# Reading a nanobody interface on a biotin/lipoyl-binding carrier protein

The target is a biotin/lipoyl-binding carrier protein from Micrococcaceae, possibly one domain of a longer chain. Its binding site spans strands and loops, mixing acidic and hydrophobic side chains. The binder is a 120-residue nanobody.

Target sequence: MAETIAADMGANVWKILVAPGDKVEEDDVFMILEAMKMEIPVTAEDSGTVLSIDVAEGDVVAPGQALIQFESE

Starting nanobody: QVKLQQSGGGLVQPGGSLRLSCAASESISGKNLMGWYRQAPGNQRELVATIADSGRTYYADSVKGRFTISRDNAKNTVYLQMNNLEPGDTAVYYCNLYVRGWDGVSTFYWGQGTQVTVSS

Co-folded model of the target and the binder:
């Protein structure tokens, strides 16, 4: 099932830890965002496969902005 | 409100080891992430390690291979075993709990901080 992983809040994209085609398990970290002087991990809710990454390190994102297209199992 | 009570920390020589503990005041239901951040003077708070309720872990590159995070869900407690400590590990270490609510609202809880000092 394809789904969009979106930012919960305004943030900077600090580190992207996955690539398109990567298989992940529940609770794996996709990326680290930086907001309000803290580093916030974005994690997988389900096992699946990364389809695409919609952002780059250094980008500023808004609440609701797409980060990753993900195919959950 | 969940309260996080930290213990451990202190002064250690380079190459030494310390173990930090952080206990939550109540059971945490639902998906959650416990972890450790650290802050040296003049720096922002950086993520050190996390462990999910499932046991899945993440480590910052700067501590990988030296630090081990673990949790005991029955005791609502997270631990950080720090080995081969270096002066650059000197910081205040903060326990963190990140809970994703049923309505998609996320909540962060912080411990009070504990000083770790690595000096010869």
């Amino acid at each position: 099932m394809a789904e969009t992983i979106a930012a919960d809040m305004g943030a900077n994209v600090w580190k992207i830890l996955v690539a398109p085609g990567d298989k992940v398990e529940e609770d794996d970290v996709f990326m680290i965002l930086e907001a309000m002087k803290m580093e916030i991990p974005v994690t997988a809710e389900d096992s699946g496969t990364v389809l695409s990454i919609d952002v780059a390190e250094g980008d500023v994102v808004a609440p609701g902005q797409a980060l990753i297209q993900f195919e959950s199992e | 409100q969940v309260k996080l009570q930290q213990s451990g920390g202190g002064l250690v020589q380079p190459g030494g080891s310390l173990r930090l503990s952080c206990a939550a005041s109540e059971s945490i239901s639902g998906k959650n992430l416990m972890g450790w951040y650290r802050q040296a003077p003049g720096n922002q708070r950086e993520l050190v390690a996390t462990i999910a309720d499932s046991g899945r872990t993440y480590y910052a590159d700067s501590v990988k291979g030296r630090f081990t995070i673990s949790r005991d869900n029955a005791k609502n407690t997270v631990y950080l075993q720090m080995n081969n400590l270096e002066p650059g590990d000197t910081a205040v270490y903060y326990c963190n709990l990140y809970v994703r609510g049923w309505d998609g609202v996320s909540t962060f809880y912080w411990g009070q901080g504990t000083q770790v000092t690595v000096s010869s």

Residues are numbered sequentially along each chain, without an antibody numbering scheme. Every structure and effect here is computed, and none has been confirmed by experiment.

The target's site includes an acidic run from Glu25 to Asp28, with Glu45 nearby, a hydrophobic patch of Leu17, Val29 and Ile32, and a strand from Met38 to Thr43. All mutations are in the nanobody. Each variant is built on and compared with the baseline, the best design so far, which is initially the starting sequence.

## Around the hydrophobic patch and acidic loop

The first variant combines p.Tyr58Phe and p.Tyr98Leu. Tyr58, in CDR2, lies against the target's Leu17, Val29 and Ile32, while Tyr98, in CDR3, only grazes its Asp8 and Pro41. Predicted affinity decreases, and the nanobody has no reliable modelled placement. One mutation removes a hydroxyl and the other an aromatic ring, but their effects cannot be separated here.

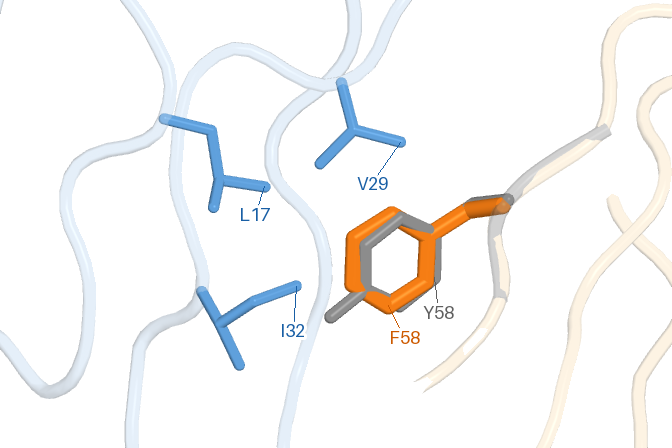
p.Tyr58Phe overlaid on the earlier pose near the target's Leu17, Val29 and Ile32, with the old side chain gray, the new one orange and target residues blue. Here and below, any dashes link polar atoms that lie close in one sampled model; the text follows the consensus of the predictions, so the two can differ.

Next come p.Arg56Thr and p.Tyr98Phe. Arg56, in CDR2, forms salt bridges with the target's Glu25 and Asp28 and rests on Asp27, while Tyr98 sits at the fringe. The pair is predicted to be deleterious, and the binding geometry becomes uncertain. Threonine has neither arginine's reach nor its charge, a plausible cost beside an acidic loop, although position 98 may contribute too.

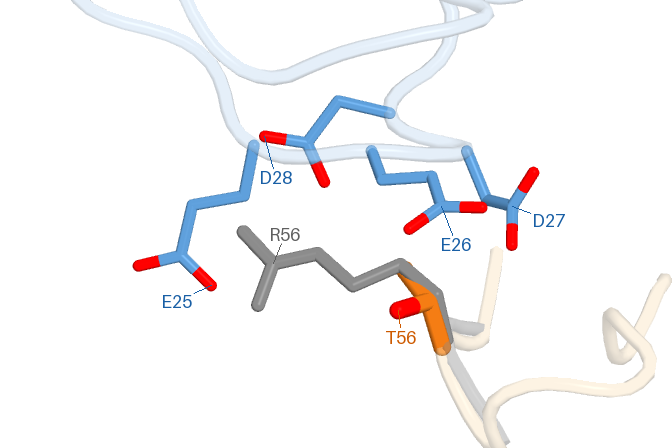
p.Arg56Thr beside the target's Glu25, Glu26, Asp27 and Asp28.

## Facing the target's Pro41 and Thr43

Leu33, in CDR1, touches the target's Pro41, and Arg100, in CDR3, pairs with its Glu45. With p.Leu33Val and p.Arg100Pro together, predicted affinity decreases, and no dependable complex emerges. Valine shortens one side chain, while proline removes a charge and constrains the backbone. Either could be responsible.

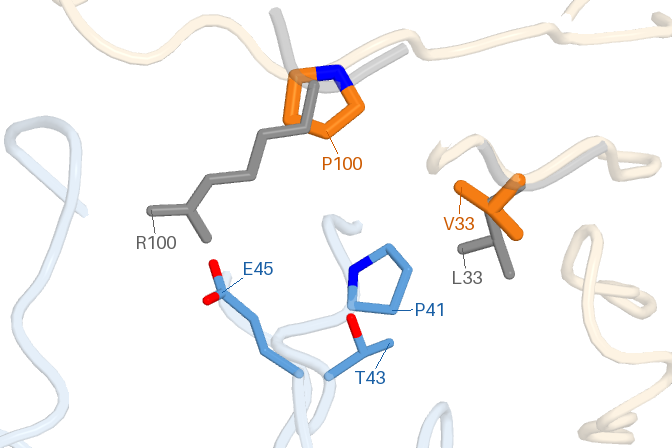
p.Leu33Val and p.Arg100Pro overlaid on the earlier pose, with the target's Pro41, Thr43 and Glu45.

The single mutation p.Leu33Arg replaces that same leucine, and its contact with the target's Pro41, with a long, charged side chain. It is predicted to be beneficial and joins the baseline. Arg33 lies against the target's Thr43 and hydrogen-bonds to it. Leucine cannot make that bond, and the added positive charge probably suits this acidic surface as well.

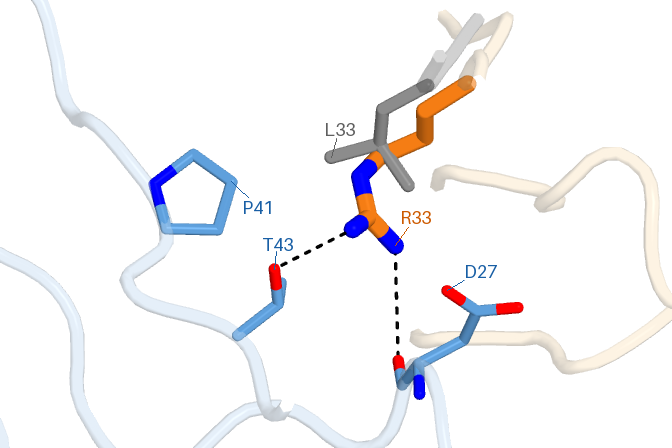
p.Leu33Arg with the target's Asp27, Pro41 and Thr43.

## Aromatic contacts and the rim of the acidic loop

p.Tyr58Arg and p.Phe108Trp change the ring on the target's Leu17, Val29 and Ile32 patch and a CDR3 ring on its Met38. Predicted affinity decreases sharply, leaving no trustworthy pose. A charged group on a hydrophobic patch is a likely liability, though this pair alone cannot establish the cause.

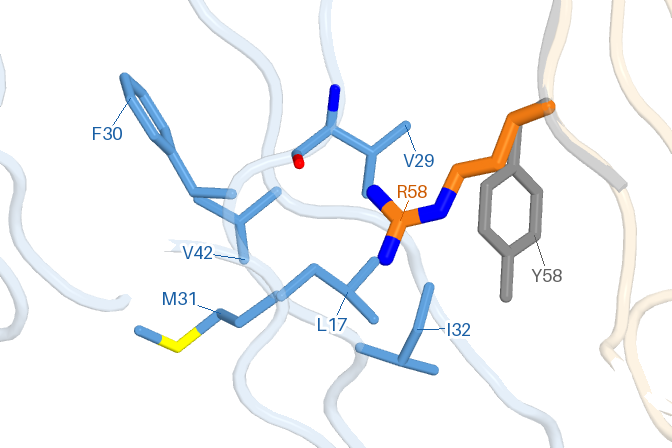
p.Tyr58Arg overlaid on the earlier pose, with target residues including Leu17, Val29 and Ile32.

Ser54, in CDR2, hydrogen-bonds to the target's Asp27. Changing it through p.Ser54Val is predicted to be strongly deleterious, and the nanobody's position is left unresolved. Valine gives up the hydrogen bond and presumably offers the nearby carboxylates nothing in return.

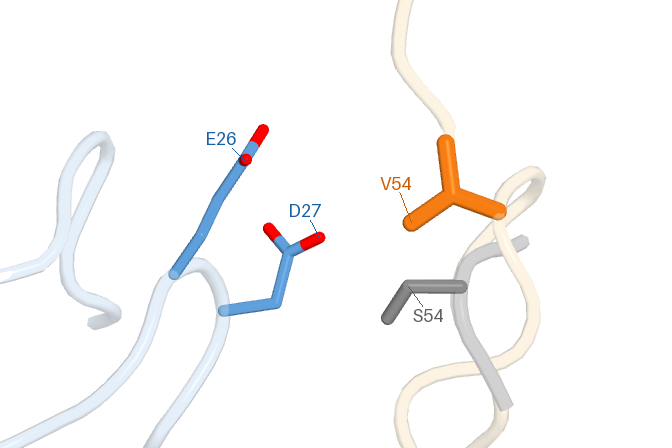
p.Ser54Val near the target's Glu26 and Asp27.

Another variant pairs p.Arg33Gly with p.Tyr58Leu, altering the contacts with the target's Thr43 and its hydrophobic patch. The result is a large decrease in predicted affinity, with no credible docking. Glycine has no side chain to reach the strand, and leucine lacks tyrosine's broad, flat face, so both sites may suffer.

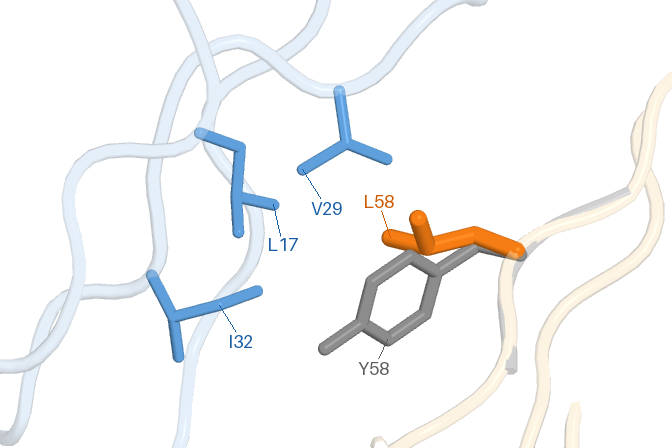
p.Tyr58Leu overlaid on the earlier pose, with the target's Leu17, Val29 and Ile32.

p.Ser54Glu puts an acid in place of the serine that bonds to the target's Asp27. Predicted affinity decreases steeply, and the complex cannot be placed with confidence. Charge repulsion is the natural explanation, since the target's Glu26, Asp27 and Asp28 are all close by.

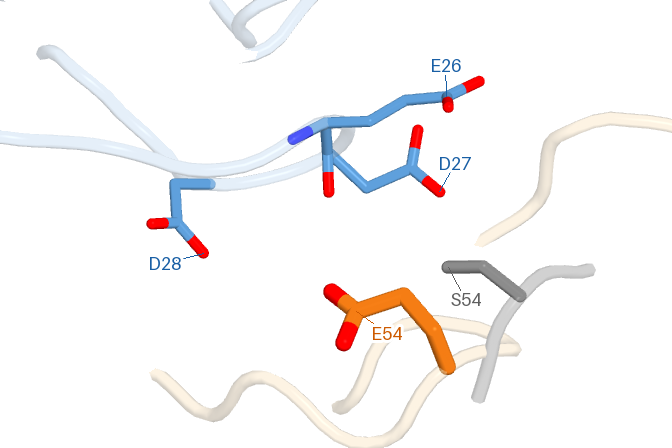
p.Ser54Glu beside the target's Glu26, Asp27 and Asp28.

In CDR1, Lys31 forms salt bridges with the target's Glu26 and Asp27, and Arg33 bonds to its Thr43. Making p.Lys31Asn and p.Arg33Phe together is predicted to be highly deleterious, and the pose becomes unreliable. Both mutations remove positive charge facing an acidic target, which may explain the loss without showing which matters more.

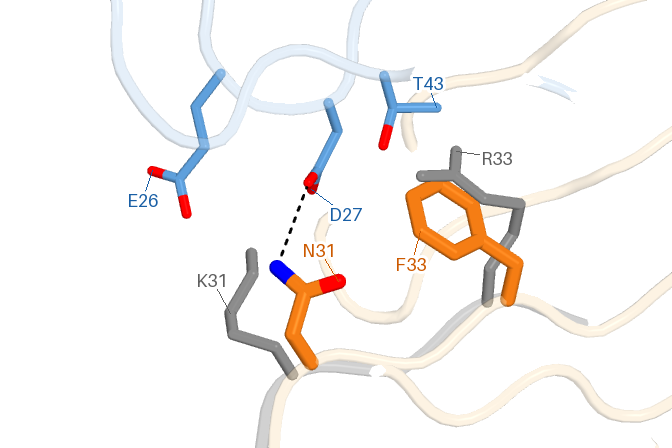
p.Arg33Phe and p.Lys31Asn with the target's Glu26, Asp27 and Thr43.

p.Tyr58Val, on its own, replaces the ring covering the target's Leu17, Val29 and Ile32 with a small, branched side chain. Predicted affinity decreases greatly, and no convincing arrangement is found. Hydrophobicity alone is apparently not enough here: valine is probably too short to span the patch.

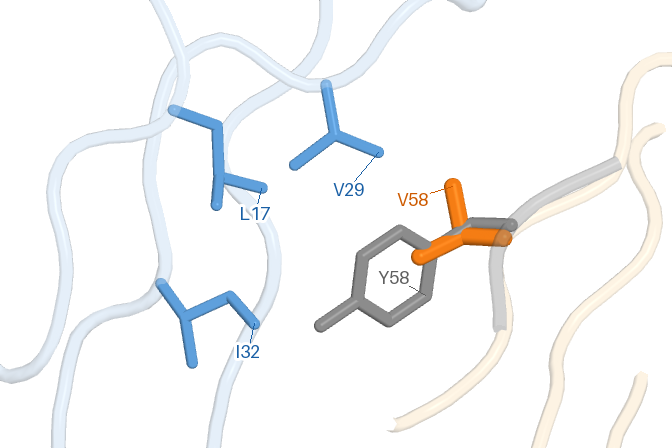
p.Tyr58Val with the target's Leu17, Val29 and Ile32.

p.Phe108Trp now appears alone, enlarging the ring that rests on the target's Met38. Predicted affinity increases, and the mutation is carried forward alongside Arg33. Trp108 contacts both Met38 and Ile40 on the target, suggesting that the wider indole covers this nonpolar surface more fully. It also points to p.Tyr58Arg as the likely problem in the earlier pairing.

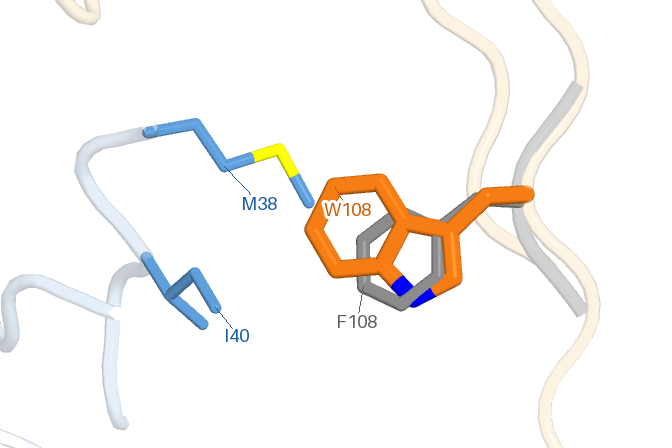
p.Phe108Trp against the target's Met38 and Ile40.

## Between the acidic loop and the target's Glu45

p.Lys31Arg keeps the positive charge of the lysine that pairs with the target's Glu26 and Asp27. It is predicted to be deleterious. Arg31 retains both salt bridges, packs against the target's Glu26 and Glu45, and adds a hydrogen bond to the Glu45 backbone. These contacts do not explain the decline, a reminder that extra interactions need not mean a better predicted interface.

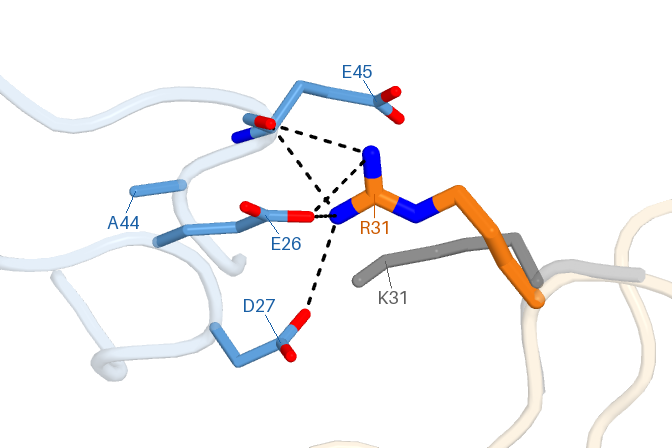
p.Lys31Arg among the target's Glu26, Asp27, Ala44 and Glu45.

Ala52, in CDR2, sits against the target's Asp27. With p.Ala52Tyr, predicted affinity decreases dramatically and the binding mode is no longer well defined. If even a methyl group reaches the target here, there is probably little room for a phenol ring.

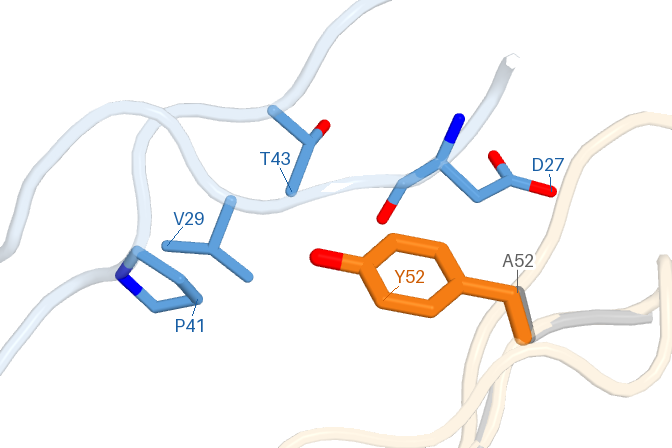
p.Ala52Tyr overlaid on the earlier pose, with the target's Asp27, Val29, Pro41 and Thr43.

p.Lys31Arg returns together with p.Ser106Trp. Lys31 pairs with the target's Glu26 and Asp27, whereas Ser106, in CDR3, has no consistent contact. The combination is predicted to be strongly deleterious and yields no reliable structure for the complex. Arg31 is already unfavorable alone, so this says little about tryptophan at 106 in other settings.

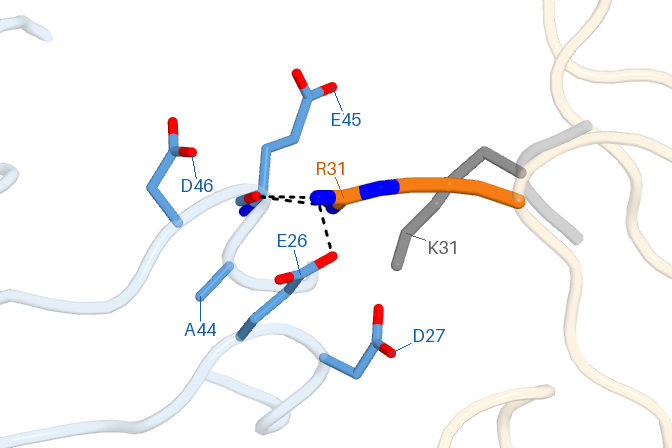
p.Lys31Arg with the target's Glu26, Asp27, Ala44, Glu45 and Asp46.

## Across the CDR loops

Taken alone, p.Tyr58Phe removes just the hydroxyl from the ring on the target's Leu17, Val29 and Ile32. It is predicted to be neutral, so the baseline keeps tyrosine. Phe58 touches the same residues, implying that the ring does the work. In hindsight, p.Tyr98Leu is the likelier culprit in the first variant, although the baseline has since changed.

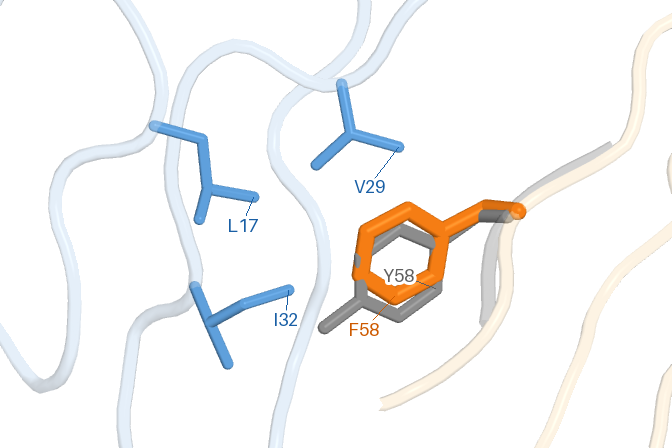
p.Tyr58Phe on the target's Leu17, Val29 and Ile32.

The next variant couples p.Lys31Arg with p.Ala52Ser, changing the lysine bridged to the target's Glu26 and Asp27 and the alanine against that same aspartate. Predicted affinity decreases. Arg31 preserves the salt bridges, and Ser52 keeps the packing while adding a hydrogen bond to the target's Asp27. The contacts give no reason for the loss, but it echoes Arg31 alone and leaves serine's own effect unknown.

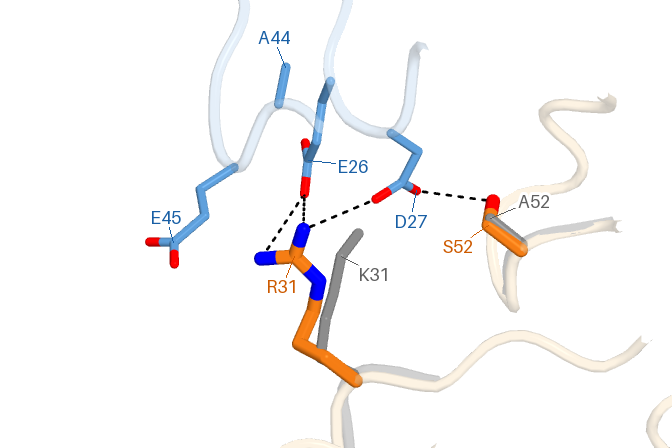
p.Lys31Arg and p.Ala52Ser with the target's Glu26, Asp27, Ala44 and Glu45.

p.Tyr98Gln and p.Ser106Trp alter CDR3 residues that have no persistent target contact in the current baseline. Together they are predicted to be beneficial, and both are kept. Gln98 still makes no lasting contact, and Trp106 only brushes the target's Glu45. Meanwhile the nanobody's Arg33, which in the preceding baseline rests on the target's Pro41, shifts back to pack and hydrogen-bond with Thr43. The gain may be indirect, through loop shape or seating, and neither mutation can be credited alone.

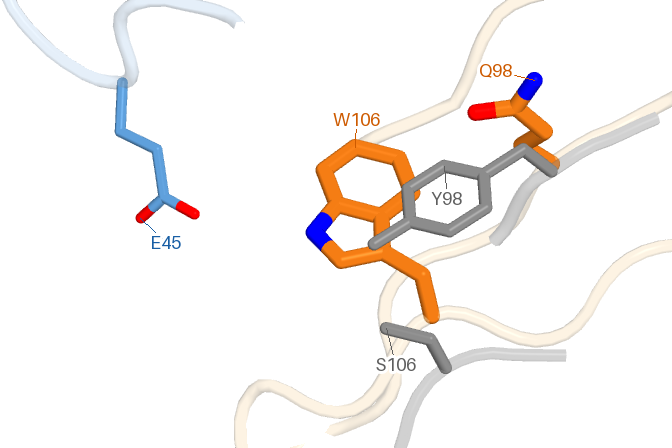
p.Ser106Trp and p.Tyr98Gln with the target's Glu45.

p.Ser54Lys and p.Tyr58Phe change the serine bonded to the target's Asp27 and the tyrosine now resting on its Val29 and Ile32. Predicted affinity increases, and the pair enters the baseline. Lys54 forms a salt bridge with the target's Glu26, Phe58 also reaches its Leu17, and Trp106 gains a hydrogen bond to its Glu45.

Some contacts are lost: the hydrogen bonds from the nanobody's Arg33 to the target's Thr43 and from Tyr37 to the target's Glu39 backbone, and a salt bridge from Asp61 to the target's Lys15. Since Phe58 is neutral on an earlier baseline, charge pairing by Lys54 is the likelier source of the gain, though it is never tested alone.

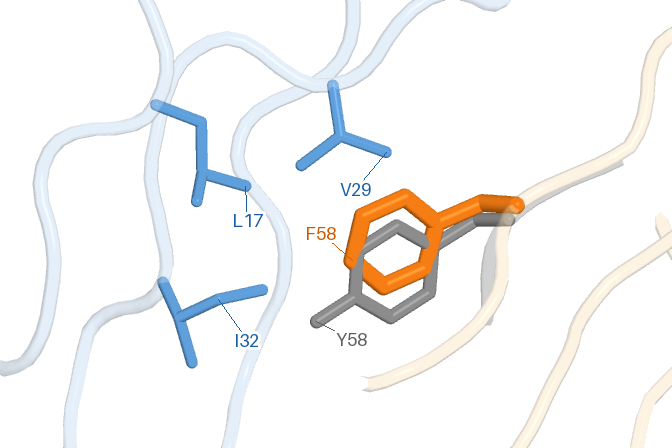
p.Tyr58Phe with the target's Leu17, Val29 and Ile32.

## The whole interface

That variant is the best overall, carrying p.Leu33Arg, p.Ser54Lys, p.Tyr58Phe, p.Tyr98Gln, p.Ser106Trp and p.Phe108Trp. Its predicted affinity is far higher than that of the starting nanobody, and its interface is modelled with confidence.

Final nanobody: QVKLQQSGGGLVQPGGSLRLSCAASESISGKNRMGWYRQAPGNQRELVATIADKGRTFYADSVKGRFTISRDNAKNTVYLQMNNLEPGDTAVYYCNLQVRGWDGVWTWYWGQGTQVTVSS

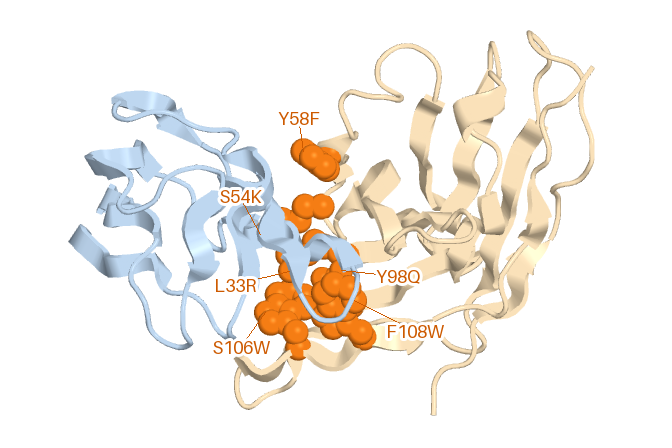
The final complex, with the target pale blue, the nanobody pale orange and side chains that differ from the start as orange spheres.

The predictions favor positive charge facing the target's acidic surface. The nanobody's Lys31, Lys54 and Arg56 engage the run from Glu25 to Asp28, Arg100 pairs with Glu45, and Arg33 reaches the neighboring Thr43. The particular side chain matters too, since lysine fares better than arginine at 31.

On the hydrophobic surfaces, they favor broad aromatic rings: phenylalanine or tyrosine at 58 for the target's Leu17, Val29 and Ile32, and tryptophan at 108 for its Met38 and Ile40. Gln98 and Trp106 are supported only as a pair. The framework also contributes, with the nanobody's Gln44 bonding to the target's Glu34, Arg45 and Leu47 making backbone hydrogen bonds around its Lys37 and Glu39, and Trp110 resting on its Met38. These positions are never varied.

The clearest things to avoid are glutamate or valine at 54, a bulky ring at 52, and a small side chain at 58. Variants that strip charge from 31, 33, 56 or 100, or put arginine or leucine at 58, also fare worse, though always alongside another mutation. Overall, the predictions favor a binder that meets the target's acids with basic residues, covers its nonpolar patches with rings, and stays small at position 52.